A single lysine stands out at this site, projecting beside a hydrophobic strip and held by a pair of the binder's aspartates. It belongs to the target, a four helix bundle protein from Bacteroidota, and the binder is a 92-residue helical miniprotein. All structures and binding effects here are computed rather than measured, and may be mistaken.

Target sequence: MKRSASSIADCLAEGSARVTTKDKAHFITISYSSAIETVNHIIGAFDLEFITAEEYEYFRLKLDEIANKLNALKNSILKNN

Starting binder sequence: SEAELLMINIRQIDIIVDTLILYVEMFKRSGDSEERERVFEKVEKNMEILDNKLKEIRKIIDTFSDDEKKILKKAFDEAKAKYKELEKLLNQ

That lysine is the target's Lys69, paired with Asp14 and Asp18 of the binder's first helix. The same helix lies along the target's Ile8, Ala9, Leu12, Phe59, Ile66 and Leu73, while the second helix reaches Ser6 and Asp10. Each candidate changes the binder and is compared with the incumbent, the best design so far.

Q12E changes a first-helix glutamine that rests against the target's Ser16 and Leu73. Checked in silico, it looks like an upgrade and becomes the incumbent. Glu12 gives up Leu73, keeps Ser16 and forms a salt bridge with the target's Lys24. Glutamate has nearly the shape of glutamine, so the added charge is the likely benefit.

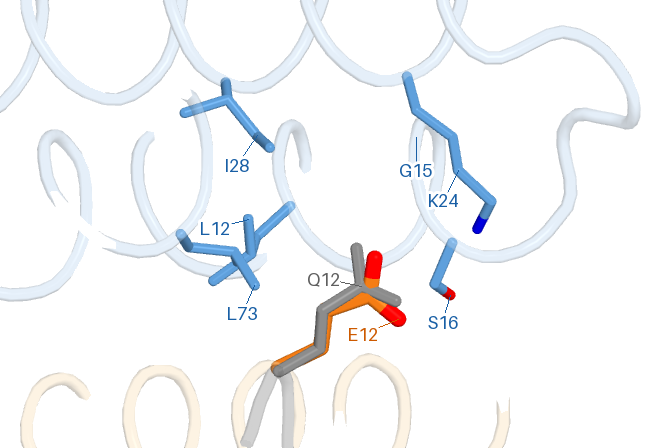
Q12E near the target's Ser16, Lys24 and Leu73, with the old side chain gray, the new one orange and target residues blue. Only one of the repeated predictions is pictured each time, with dashes for its possible hydrogen bonds; the text goes by what most predictions agree on, which may be fewer bonds.

E12D+K42V shortens that glutamate and replaces a second-helix lysine that hydrogen bonds to the target's Ser6. The predicted interaction loses a great deal of strength, and both changes are dropped. Asp12 touches the target's Leu73 instead of Ser16 and Lys24, while Val42 finds no lasting partner. Either lost polar link could be responsible.

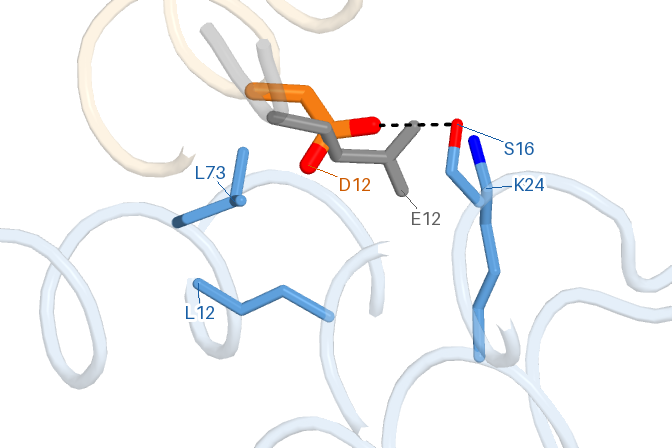
E12D with the target's Leu12, Ser16, Lys24 and Leu73.

E48V replaces a second-helix glutamate that has no stable contact with the target. The modelled association is on par with the incumbent's, so Glu48 stays. Valine makes no contact either, which probably explains the indifference.

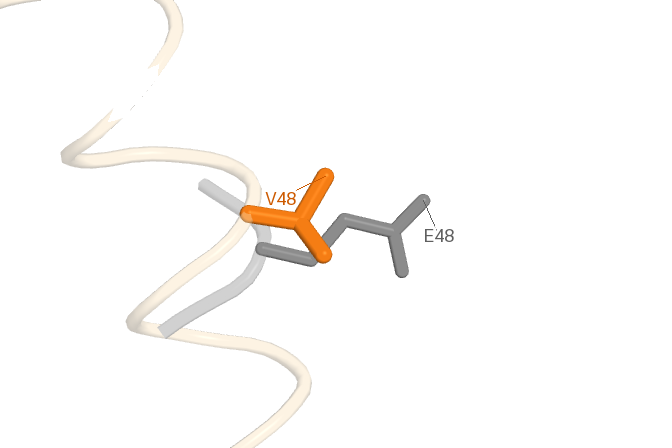
E48V, with no target residue close enough to draw.

I15T puts a small polar residue in place of a first-helix isoleucine nestled among the target's Leu12, Lys69, Leu70 and Leu73. The variant is predicted to be a compromised binder and is set aside. Thr15 retains only Leu12 and Leu70, although the binder's Ile8 gains the target's Ser76. In this design, the lost hydrophobic contact may outweigh that gain.

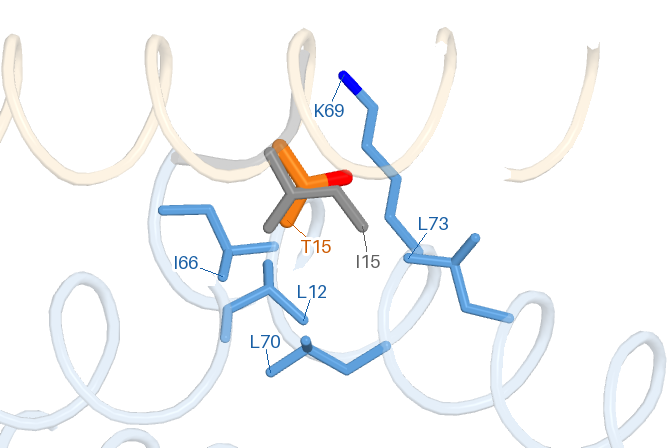
I15T among the target's Leu12, Ile66, Lys69, Leu70 and Leu73.

E12N swaps the glutamate bridging to the target's Lys24 for a shorter, neutral amide. With it in place, the target is expected to be engaged far worse, and Glu12 remains. Asn12 hydrogen bonds to the backbone of the target's Leu12 and touches Leu73, but the salt bridge is gone. Together with the glutamine and aspartate results, this suggests that the position needs both length and negative charge.

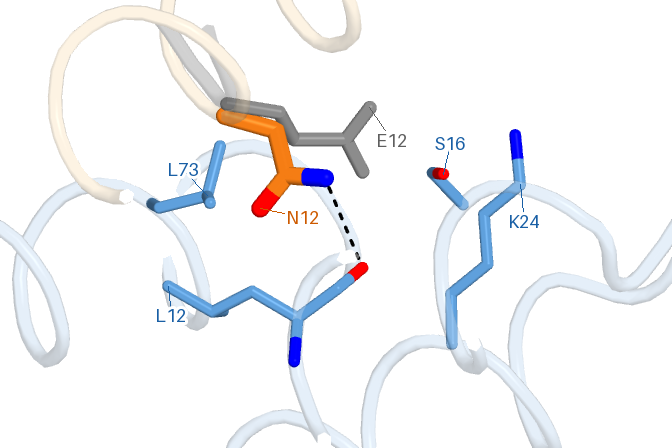
E12N beside the target's Leu12, Ser16, Lys24 and Leu73.

K42H+N46H alters neighboring turns of the second helix, where Lys42 hydrogen bonds to the target's Ser6 and Asn46 only grazes Asp10. The computed result is an upgrade, and both changes are kept. Each histidine hydrogen bonds to the target's Asp10, and His46 also leans on Ala9. Further along, the binder's Lys53 gains a hydrogen bond to the target's Ser16. Imidazole rings are good partners for a carboxylate, which may explain the gain, but neither histidine can be credited alone.

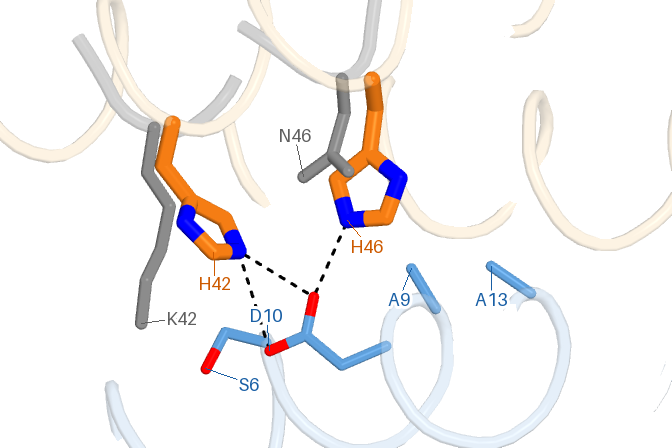
K42H+N46H facing the target's Ser6, Ala9, Asp10 and Ala13.

T19I enlarges a first-helix threonine that sits against the target's Ile8 and Ala9. The modelled interaction is much weaker than the incumbent's, so threonine stays. Ile19 keeps those contacts and adds the target's Ile66, but the binder's Leu20 loses Ala9. The extra bulk may push the helix out of a close fit.

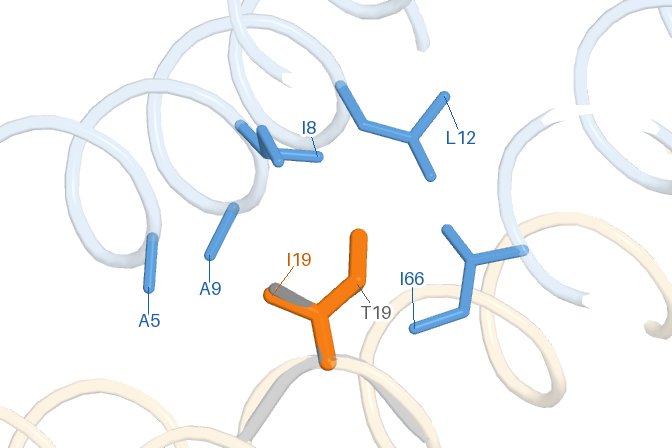
T19I among the target's Ala5, Ile8, Ala9, Leu12 and Ile66.

Y23M replaces a first-helix tyrosine lying against the target's Lys2, Ala5 and Ser6. Its predicted association is favored over the incumbent's, and it takes over. Met23 keeps Ala5 and Ser6 and releases Lys2, while the binder's Met26 gains the target's Met1. A flexible side chain may settle against these small residues more easily than a rigid ring.

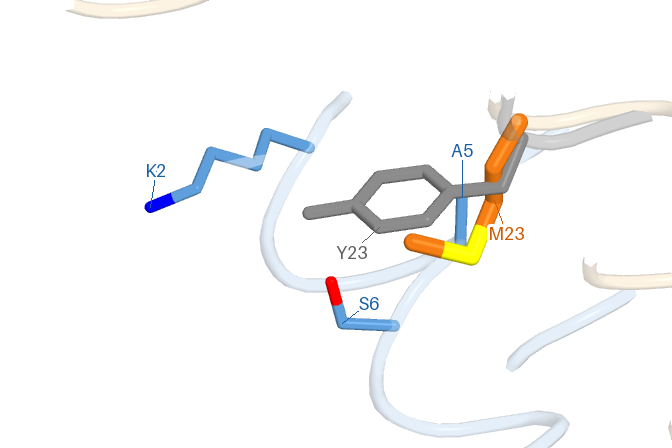
Y23M beside the target's Lys2, Ala5 and Ser6.

T19I is now tried with Met23 present, where the threonine still touches the target's Ile8 and Ala9. In the model it behaves as a compromised binder and is not kept. Isoleucine again adds the target's Ile66, and the binder's Arg38 moves away from the like-charged Lys2. Both sound helpful, so crowding remains only a guess at the cause.

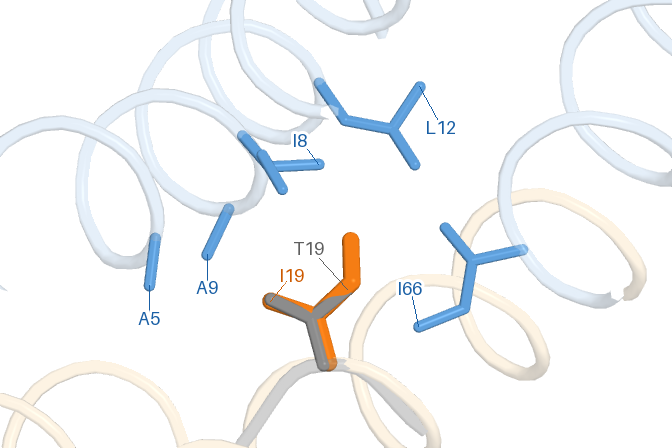
T19I in the Met23 design, with the target's Ala5, Ile8, Ala9, Leu12 and Ile66.

I15W brings the largest side chain to the isoleucine surrounded by the target's Leu12, Lys69, Leu70 and Leu73. Predicted engagement is far worse than the incumbent's, and the change is discarded. The model cannot place this binder reliably, so no new contacts can be trusted. The indole ring is probably too large for the space.

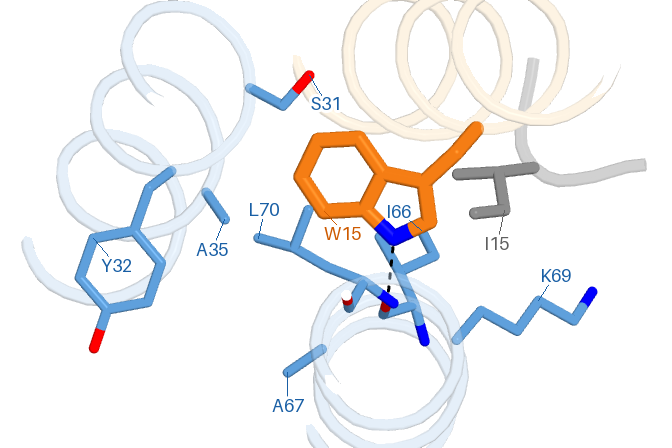
I15W with target residues including Ser31, Tyr32, Ile66, Lys69 and Leu70.

E25F replaces a first-helix glutamate that both touches and hydrogen bonds to the target's Tyr58. In silico it looks like a wash, and Glu25 stays. Phe25 still meets Tyr58, and contact between the rings may offset the lost hydrogen bond.

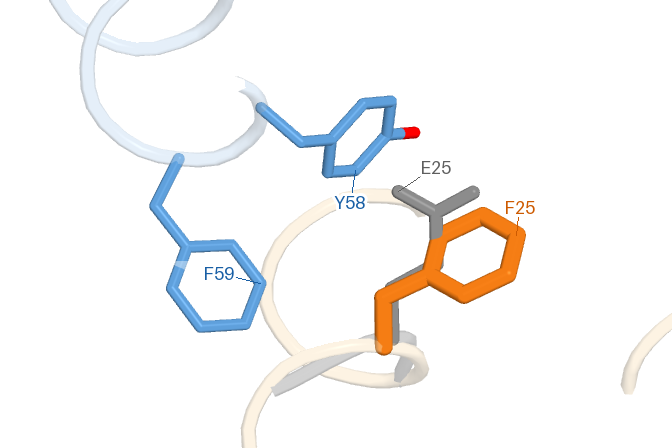
E25F next to the target's Tyr58 and Phe59.

I15T returns, now alongside the histidines and Met23, again replacing the isoleucine that meets the target's Leu12, Lys69, Leu70 and Leu73. The predicted interaction gains strength, making this the incumbent. As before, Thr15 keeps Leu12 and Leu70, and the binder's Ile8 reaches Ser76. This time the binder's Glu12 also picks up the target's Leu73, and Arg38 leaves Lys2. Threonine's own contacts do not explain the reversal, but the intervening changes may let the helix settle differently around a smaller residue.

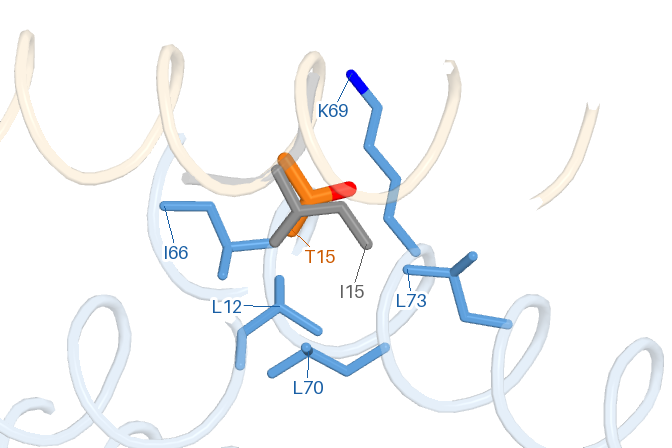
I15T in the design carrying Met23, His42 and His46, among the target's Leu12, Ile66, Lys69, Leu70 and Leu73.

T19I is next combined with Thr15, one turn away, replacing the threonine that rests on the target's Ile8 and Ala9. The computed association is disfavored relative to the incumbent's, which stands. Ile19 reaches the target's Ile66 while the binder's Asp18 loses it, and Arg38 is back near the target's Lys2. Shrinking the neighbor apparently does not make enough room.

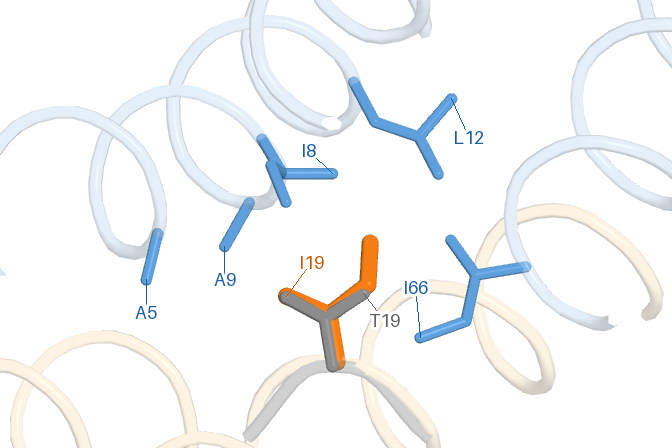
T19I in the Thr15 design, with the target's Ala5, Ile8, Ala9, Leu12 and Ile66.

T19F puts an aromatic ring at the same spot beside the target's Ile8 and Ala9. The variant is predicted to be a severely compromised binder and is dropped. Phe19 abandons both residues for the target's Ser34, Ala35 and Ile66, and the binder's Met26 loses Met1. As with isoleucine, the likely trouble is bulk where the helices approach closely.

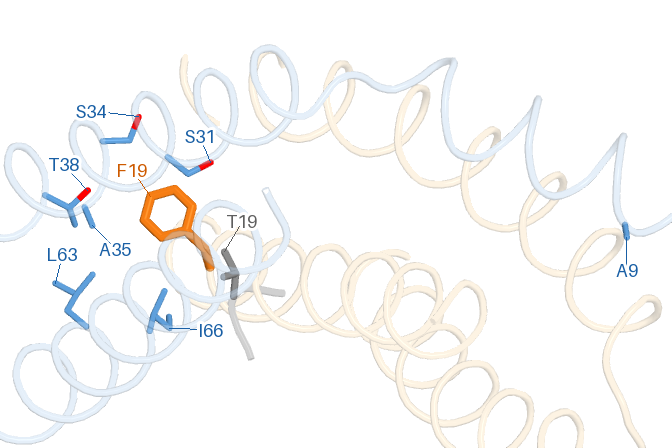
T19F among target residues including Ala9, Ser34, Ala35 and Ile66.

E4A+V39T changes a first-helix glutamate that just brushes the target's Asn80 and a second-helix valine touching Lys2. The target is expected to be engaged about as well as by the incumbent, so neither is adopted. Ala4 remains marginal and Thr39 loses Lys2. The binder's Met26 and Phe27 let go of the target's Met1, while Met26 gains Ile42. These shifts may be minor or may cancel.

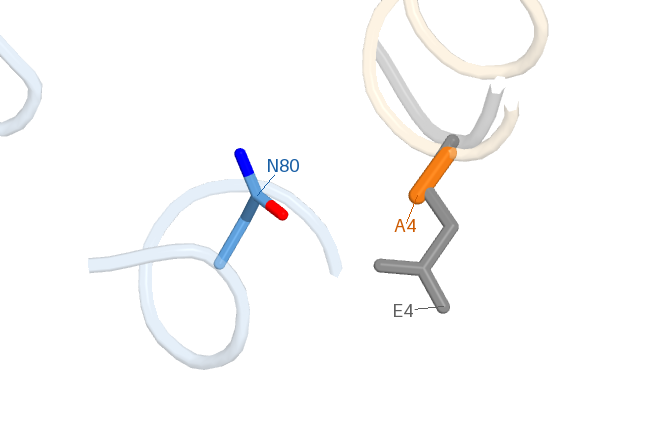
E4A near the target's Asn80.

E4N gives that same glutamate, at the fringe of the target's Asn80, an amide instead. The computed outcome is a wash, and Glu4 stays. Asn4 holds no consistent contact, suggesting that this position contributes little.

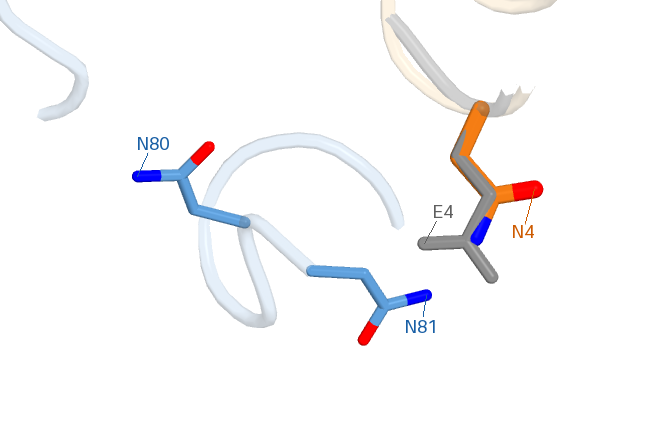
E4N near the target's Asn80 and Asn81.

The best design overall carries Q12E+I15T+Y23M+K42H+N46H. It is predicted to bind far better than the start, with a confidently modelled interface.

Final binder sequence: SEAELLMINIREIDTIVDTLILMVEMFKRSGDSEERERVFEHVEKHMEILDNKLKEIRKIIDTFSDDEKKILKKAFDEAKAKYKELEKLLNQ

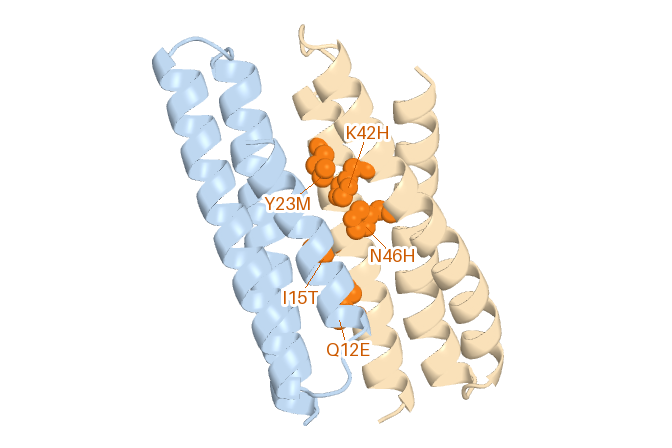
The final complex, with the target pale blue, the binder pale orange and the side chains that differ from the start as orange spheres.

The predictions favor a binder whose first helix lies close along the target's hydrophobic strip. Binder positions 8, 16, 22 and 26 supply nonpolar contact, and Asp14 and Asp18 pair with the target's Lys69, though none of these is varied here. Position 12 does best with a long acidic side chain that reaches the target's Lys24. Methionine is preferred to tyrosine at 23, and histidines at 42 and 46, taken together, suit the target's Asp10. Position 19 favors a small threonine. So does 15, but only with the histidines and methionine already present, which shows why a rejected change can merit another try.

The predictions argue against short side chains at 12, tryptophan at 15 and larger hydrophobic residues at 19, even when these add contacts. The changes tried at 4, 25, 39 and 48 make little computed difference. This target appears to reward a close fit in the middle and well-placed polar partners at the edges.